User: The surface in question is a patch of strands and adjoining loops on the terminase small subunit from Fremauxvirus. What suits an 85-residue helical minibinder to covering it?

The target sequence is MAFEIVKLGTDKYTEVLADAHKSYNCSPNFAVRAKSNGEILADIHFQDGPVKEKGLNGVANEDLIVMVMHRLNQFQESEYACKENADAVKHLQGALDALRTRTNKRVQPGVKGTSIK

The binder starts as MSRAERRREQRKDLALFLSMMIRMLERAERGLNSEEDAKRLDELLEEGYPEAKEILEDFPDDEELKAKFAELERAVEEYRAAKAQ

Modelled complex:
């Protein structure tokens, strides 16, 4: 079938899937589906190509990190607060800082060729 | 993998394809598709959409799947009509 799927992770109840098709070196399309019946629980289109050249057409990696951090912080304001969530938020903040530092430098690791305009 | 498991996996993959195509067509209607998205959508309509119709014939009693396919058909017709202008 023309729409080939790459399975990226397996949880007890859900599968994370990527479109095997790549654009600008990355898959822009992802889904999360229920393992039992294939129901699509989420679908996500990432930004495909540089915003300045292609226009805004999808989400950034940082957007997903922000969403997860916000939900975890809400749990921390509830009876479900725990150390593991606090630790997860710290790690996610570190990831977010790293991605923003890469963007702010505007200097790509030339040998890697992983810049997004 | 048993034949029954293989058939369940085929159903899940077809349902995924139908849902993803509908989403791509909705994005096109909203002007959210990049040039690469548009090219990919046209390729999927040319090759994948007819294949999906053939696969659907293997599930003749699956009313939910048939309803999803009908939804896709309407979206495809609207997309093609809009492109013809």
């Amino acid at each position: 079938m023309a729409f080939e799927i790459v399975k990226l992770g397996t949880d007890k109840y859900t599968e994370v899937l990527a479109d095997a098709h790549k654009s600008y070196n990355c898959s822009p399309n992802f889904a999360v589906r229920a393992k039992s019946n294939g129901e699509i629980l989420a679908d996500i289109h990432f930004q495909d190509g540089p915003v300045k050249e292609k226009g805004l057409n999808g989400v950034a990696n940082e957007d997903l990190i922000v969403m997860v951090m916000h939900r975890l912080n809400q749990f921390q304001e509830s009876e479900y607060a725990c150390k593991e969530n606090a630790d997860a938020v710290k790690h996610l903040q570190g990831a977010l800082d790293a991605l923003r530092t890469r963007t702010n430098k505007r200097v790509q690791p030339g040998v890697k060729g992983t810049s997004i305009k | 993998m048993s034949r029954a498991e293989r058939r369940r996996e085929q159903r899940k993959d077809l349902a995924l394809f139908l849902s993803m195509m509908i989403r791509m067509l909705e994005r096109a209607e909203r002007g959210l598709n990049s040039e690469e998205d548009a090219k990919r959508l046209d390729e999927l309509l040319e090759e994948g959409y007819p294949e999906a119709k053939e696969i659907l014939e293997d599930f003749p009693d699956d009313e939910e799947l048939k309803a999803k396919f009908a939804e896709l058909e309407r979206a495809v017709e609207e997309y093609r009509a809009a492109k013809a202008q």

Expert: Comparing each mutant with the parent sequence, the best design so far, offers clues. The structures and binding effects all come from a prediction model, so they are plausible guesses and not measurements.

User: What do p.Lys12Asn and p.Arg27His do in the binder's first helix?

Expert: The starting binder has no reliable placement on the target, so neither old residue has known partners. Computed binding stays about level. The mutant is also unplaced, and the parent sequence stands.

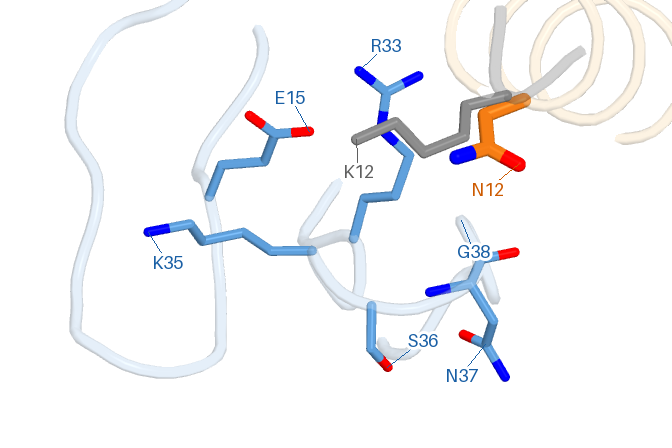
The change p.Lys12Asn near target Glu15 and Arg33, with the old side chain gray, the new one orange and target residues blue. In every panel, a dashed line is a polar contact in that particular model; only those that persist from model to model count as bonds in the text.

User: And p.Glu35Tyr with p.Leu44Phe, in the second helix?

Expert: Again, there are no dependable contacts to start from. This is about as good a predicted binder as the parent sequence. The aromatic rings bring no settled pose and are not kept.

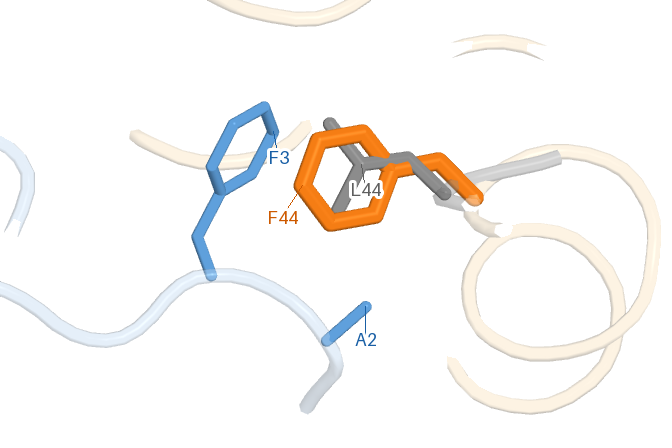
The change p.Leu44Phe beside target Ala2 and Phe3.

User: What about p.Glu9Leu and p.Arg23Leu?

Expert: These replace charged first-helix residues, partners unknown, with hydrophobic ones. Computed binding goes down, so both are dropped. With neither version docked convincingly, contacts cannot say why.

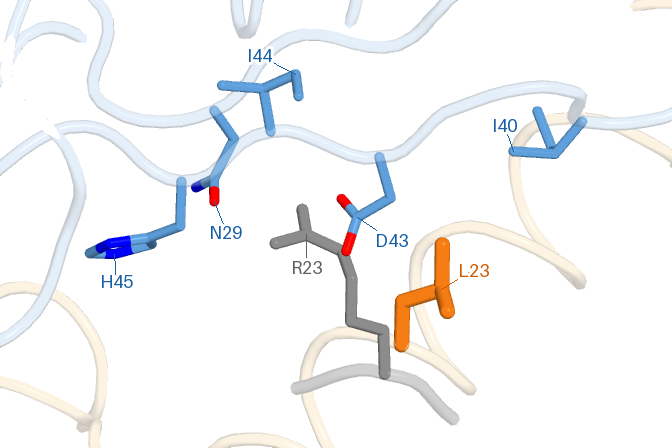
The change p.Arg23Leu near target Asn29, Asp43 and His45.

User: How does p.Glu35Ala fare with p.Glu51Pro?

Expert: Both glutamates lie in the second helix, without established contacts. The mutant is a poorer predicted binder and is discarded. Its pose remains uncertain; proline may disturb the helix, but its effect is not isolated.

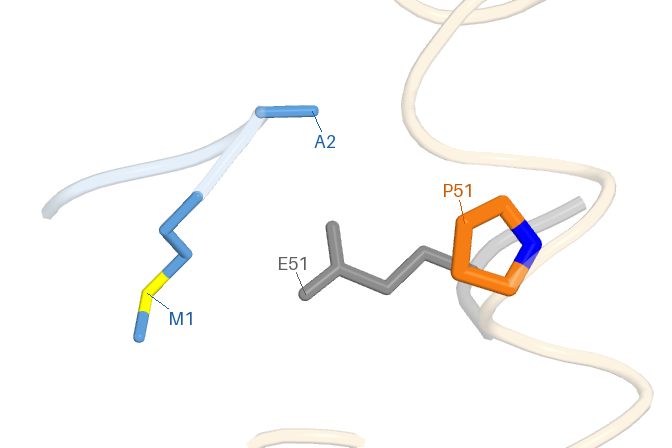
The change p.Glu51Pro near target Met1 and Ala2.

User: Suppose the first helix takes p.Arg11Leu and p.Phe17His.

Expert: Neither old side chain can be assigned a partner. Computed binding hardly moves, no clear pose emerges, and the starting sequence remains the parent.

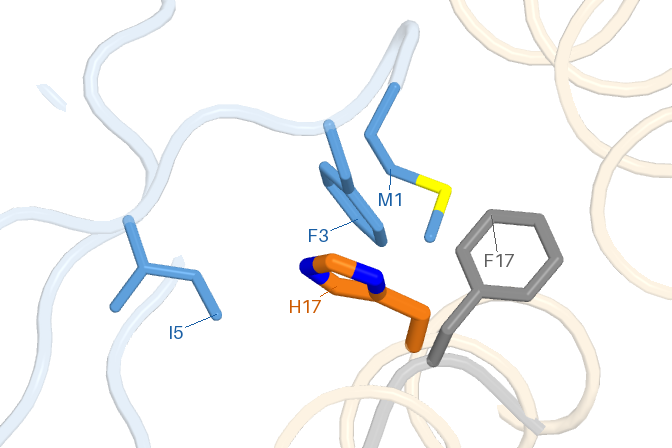
The change p.Phe17His near target Met1, Phe3 and Ile5.

User: What of p.Asp37Glu and p.Arg40Tyr?

Expert: These second-helix residues also begin without defined contacts. Computed binding goes up, and this becomes the parent sequence. The binder now has a credible pose. Its Glu37 hydrogen-bonds to target His45, despite lying against the like-charged Asp48, while its Tyr40 rests on target Asp19 and His21 and hydrogen-bonds to the aspartate. Longer reach and a ring with a polar tip may together anchor the helix.

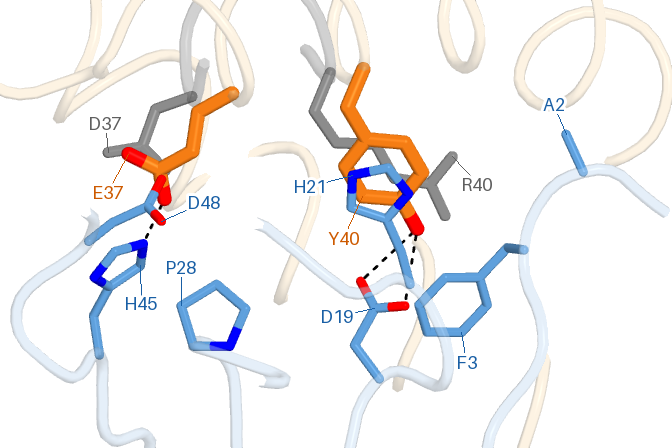
The changes p.Arg40Tyr and p.Asp37Glu with target Asp19, His21, His45 and Asp48.

User: From there, what happens with p.Lys12Val and p.Leu16Phe?

Expert: In the first helix, Lys12 forms a salt bridge with target Glu15, hydrogen-bonds to the target's Lys35 backbone and lies along its Asn37 and Gly38. Binder Leu16 touches target Phe3 and Ile5. The mutant is a much poorer predicted binder and is set aside. The pose no longer holds. Valine cannot make lysine's polar bonds, and phenylalanine may crowd the strand; either could be responsible.

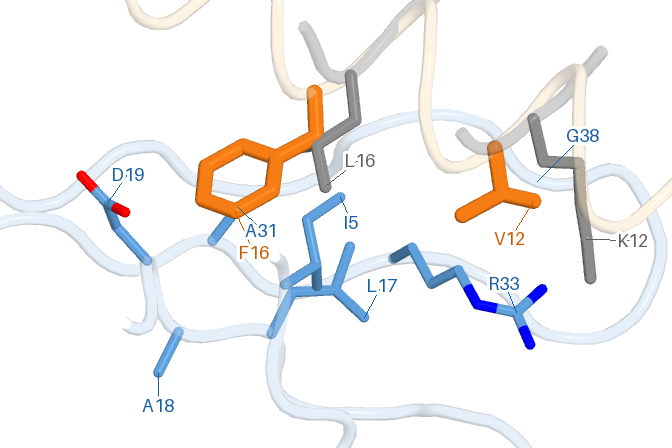
The changes p.Leu16Phe and p.Lys12Val with target Ile5, Leu17, Arg33 and Gly38.

User: And p.Glu9Gln with p.Asp13Glu?

Expert: On the same helix, Glu9 only grazes target Lys7 and Arg33, while Asp13 makes a salt bridge with that arginine. Computed binding goes down sharply, and the parent sequence stays. The placement is again uncertain. Removing one negative charge and shifting another may spoil the fit to this basic patch.

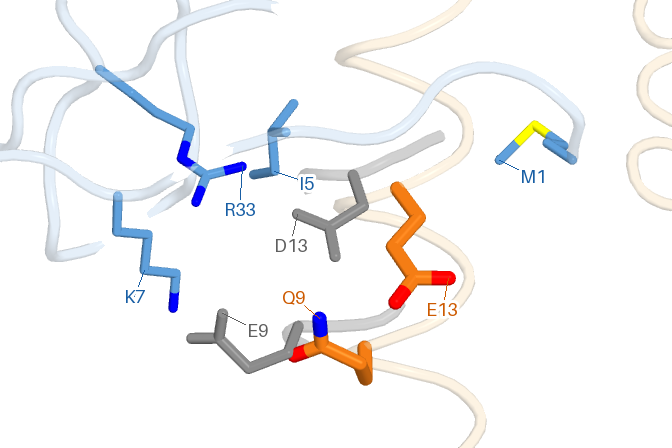
The changes p.Asp13Glu and p.Glu9Gln with target Lys7 and Arg33.

User: How about p.Arg23Lys and p.Glu36Asn?

Expert: Binder Arg23 forms a salt bridge with target Asp43. Binder Glu36 hydrogen-bonds to target Ser23 and the backbone of Tyr24, and leans on that tyrosine. The result is a better predicted binder, so both changes carry forward. Lys23 merely touches target Asp43, and Asn36 keeps the serine bond and tyrosine contact. With polar bonds lost, the contacts do not explain the gain.

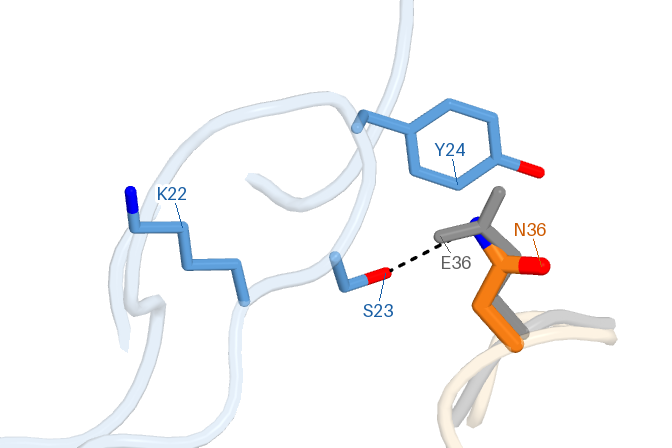
The change p.Glu36Asn beside target Lys22, Ser23 and Tyr24.

User: What if p.Glu37Asp and p.Tyr40Arg restore those starting residues?

Expert: Binder Glu37 bonds to target His45 and touches Asp48, and binder Tyr40 covers target Asp19 and His21. Computed binding goes down, so the reversal is not adopted. Asp37 still bonds to the histidine, and Arg40 gains a salt bridge with target Asp19, but both stop packing against their neighboring target aspartates. Close fit may matter more here than charge pairing.

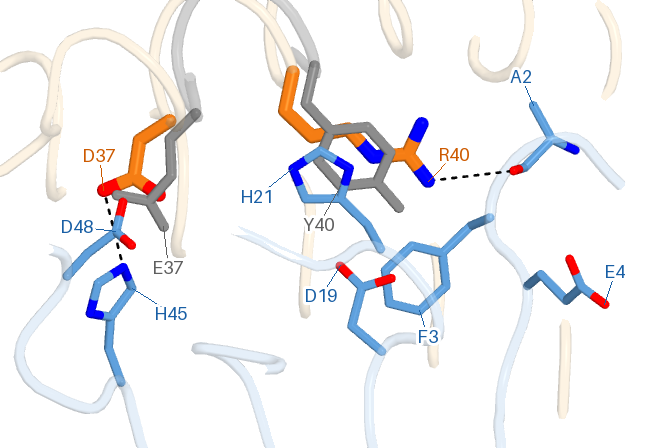
The changes p.Tyr40Arg and p.Glu37Asp with target Asp19, His21, His45 and Asp48.

User: What comes of p.Ala15Ser and p.Phe17Met?

Expert: In the first helix, Ala15 has no lasting partner and Phe17 sits against target Phe3. Computed binding is essentially unchanged, as is the parent sequence. Ser15 makes no steady contact either, and Met17 still meets target Phe3, suggesting that this contact needs no ring on the binder's side.

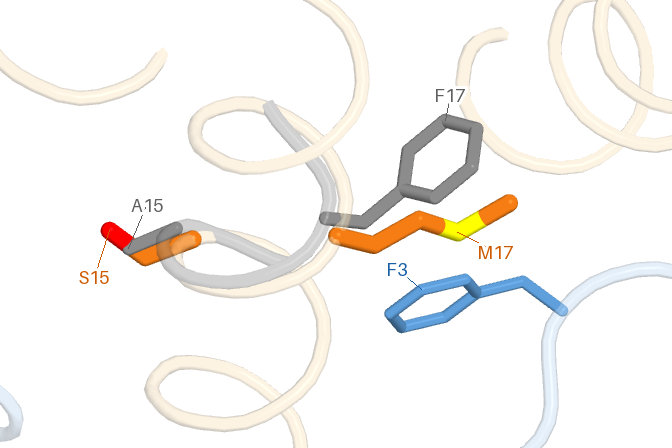
The changes p.Phe17Met and p.Ala15Ser, with target Phe3.

User: And p.Asn36Glu combined with p.Tyr40Arg?

Expert: Binder Asn36 hydrogen-bonds to target Ser23 and touches Tyr24; binder Tyr40 bonds to target Asp19 and leans on His21. This is a far poorer predicted binder, and it is not retained. Glu36 touches the same loop without the hydrogen bond, while Arg40 again pairs with target Asp19. Both setbacks with arginine suggest that tyrosine fits better, though each includes another change.

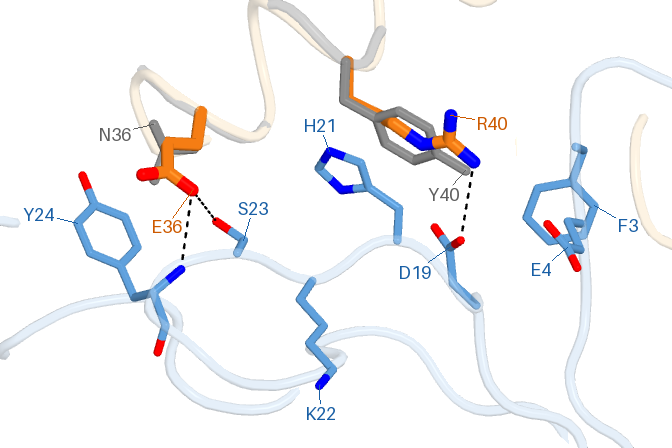
The changes p.Tyr40Arg and p.Asn36Glu with target Asp19, His21, Ser23 and Tyr24.

User: What about p.Phe17Met together with p.Met20Trp?

Expert: Both old first-helix residues touch target Phe3, and Met20 also reaches target Asn29. Computed binding goes up, making this the parent sequence. Met17 adds a contact with target Met1, while Trp20 spreads over target Phe3, Leu17, Ala18, Asp19, Asn29, Phe30 and Ala31. The broad indole ring plausibly fills space over the strands. Met17 appeared earlier without a gain, which points toward tryptophan, although it is never tested alone.

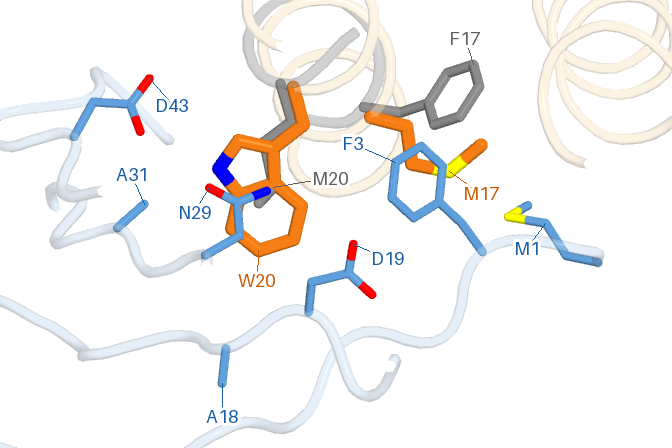
The changes p.Met20Trp and p.Phe17Met with target Met1, Phe3, Ala18, Asn29 and Ala31.

User: How do p.Glu35Leu and p.Tyr40Phe compare?

Expert: Binder Glu35 just brushes target Tyr24 and Lys54, and binder Tyr40 has its hydroxyl available for the bond to target Asp19. The pair gives a poorer predicted binder and is left behind. Leu35 meets target Glu53 and Lys54. Phe40 touches target Phe3 and His21 but loses Asp19, and binder Asn36 loses its bond to target Ser23. The missing hydroxyl may matter, as may placing leucine among charges.

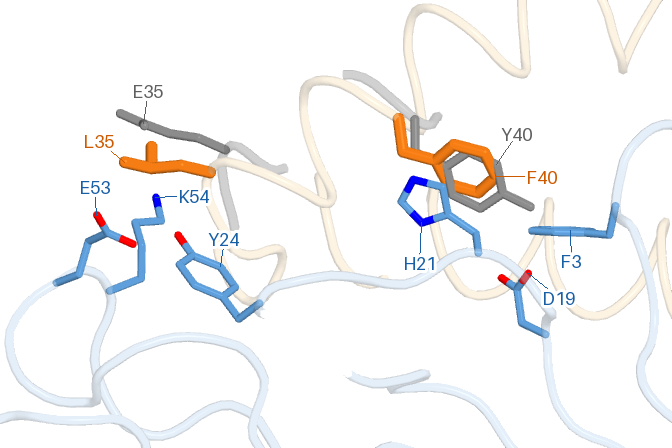
The changes p.Tyr40Phe and p.Glu35Leu with target Asp19, His21, Glu53 and Lys54.

User: And p.Ser19Gln with p.Ser34Thr?

Expert: Binder Ser19, in the first helix, scarcely reaches target Ile40. Ser34, in the binder's connecting loop, touches target Tyr24 and hydrogen-bonds to Asp48. Computed binding goes up, and both changes join the parent sequence. Gln19 lies against target Ile40 and bonds to Asp43, which now also bonds to binder Trp20. Thr34 keeps serine's contacts and adds packing on target Asp48 and Lys54. Slightly larger polar side chains seem to close gaps.

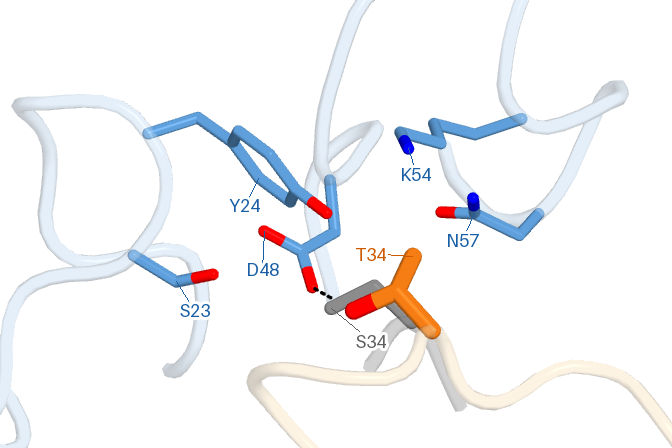
The change p.Ser34Thr with target Tyr24, Asp48 and Lys54.

User: What do p.Trp20Ile and p.Tyr40Thr do?

Expert: Binder Trp20 covers the strands and bonds to target Asp43, while binder Tyr40 touches target Phe3 and His21 and bonds to Asp19. Computed binding goes down steeply, so the parent sequence is kept. Ile20 reaches only target Phe3, and Thr40 only His21. Binder Lys23 also loses the hydrogen bond to target Asn29 and salt bridge with Asp43 that it has in the parent. The smaller, branched side chains probably leave too much surface uncovered.

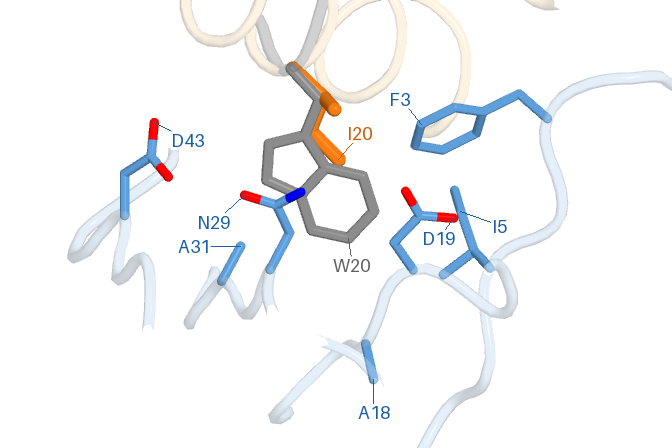
The change p.Trp20Ile with target Phe3, Ala18, Asn29, Ala31 and Asp43.

User: What about p.Lys12Trp and p.Arg27His?

Expert: Binder Lys12 pairs with target Glu15 and bonds to the backbone at Arg33 and Lys35. Binder Arg27 hydrogen-bonds to target His45 and the Asn57 backbone. The mutant is about an equal predicted binder and does not replace the parent sequence. Trp12 lies along target Arg33 and the loop from Lys35 to Gly38, bonding to the Asn37 backbone, while His27 only touches target His45. New packing may offset the lost polar bonds.

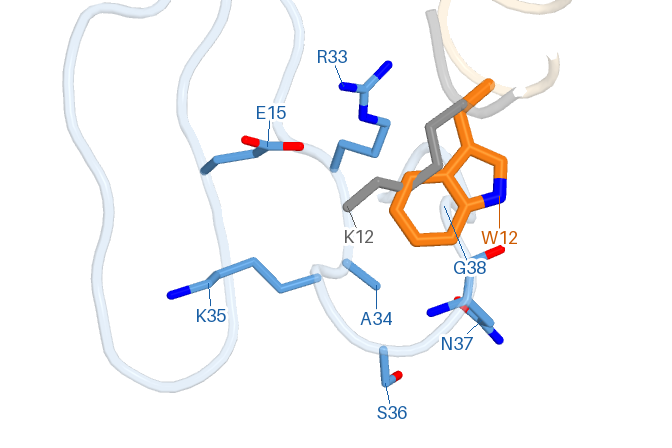
The change p.Lys12Trp with target Glu15, Arg33, Lys35, Asn37 and Gly38.

User: Which design comes out best, and what does this target want?

Expert: The best carries p.Phe17Met, p.Ser19Gln, p.Met20Trp, p.Arg23Lys, p.Ser34Thr, p.Glu36Asn, p.Asp37Glu and p.Arg40Tyr. It is a far better predicted binder than the start, with a confidently modelled interface.

Its sequence is MSRAERRREQRKDLALMLQWMIKMLERAERGLNTENEAKYLDELLEEGYPEAKEILEDFPDDEELKAKFAELERAVEEYRAAKAQ

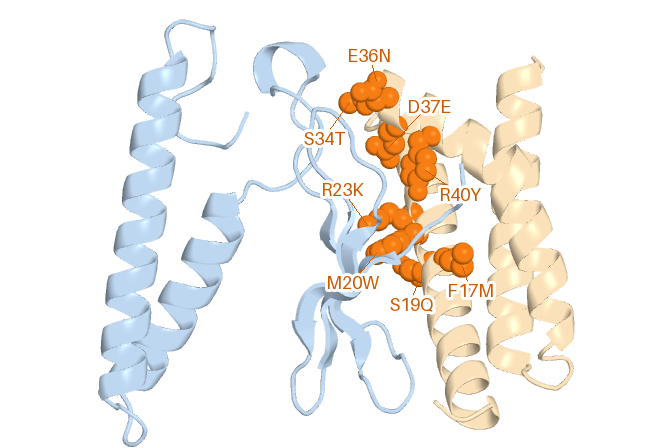
The whole final complex, with the target pale blue, the binder pale orange and side chains that differ from the start as orange spheres.

The predictions favor large aromatics with a hydrogen-bond donor at the center: binder Trp20 over the strands and bonded to target Asp43, and binder Tyr40 at target Asp19 and His21. Hydrophobic binder Leu16, Met17 and Leu44 cover the patch around target Phe3 and Ile5.

Around that core they favor matched polar groups. Binder Glu9 and Asp13 offer acids to target Arg33, and binder Gln19 and Lys23 engage target Asp43. Binder Arg27 and Glu37 bond to target His45, while the compact Thr34 and Asn36 bond to target Asp48 and Ser23, respectively. Binder position 12 seems to accept long or broad side chains that reach the target's loop backbone.

The predictions argue against shrinking the central aromatics, replacing binder Tyr40 with arginine or phenylalanine, combining binder Val12 with Phe16, or altering the acids at binder positions 9 and 13 together. Because every mutant pairs its changes, these preferences for individual positions remain inferences.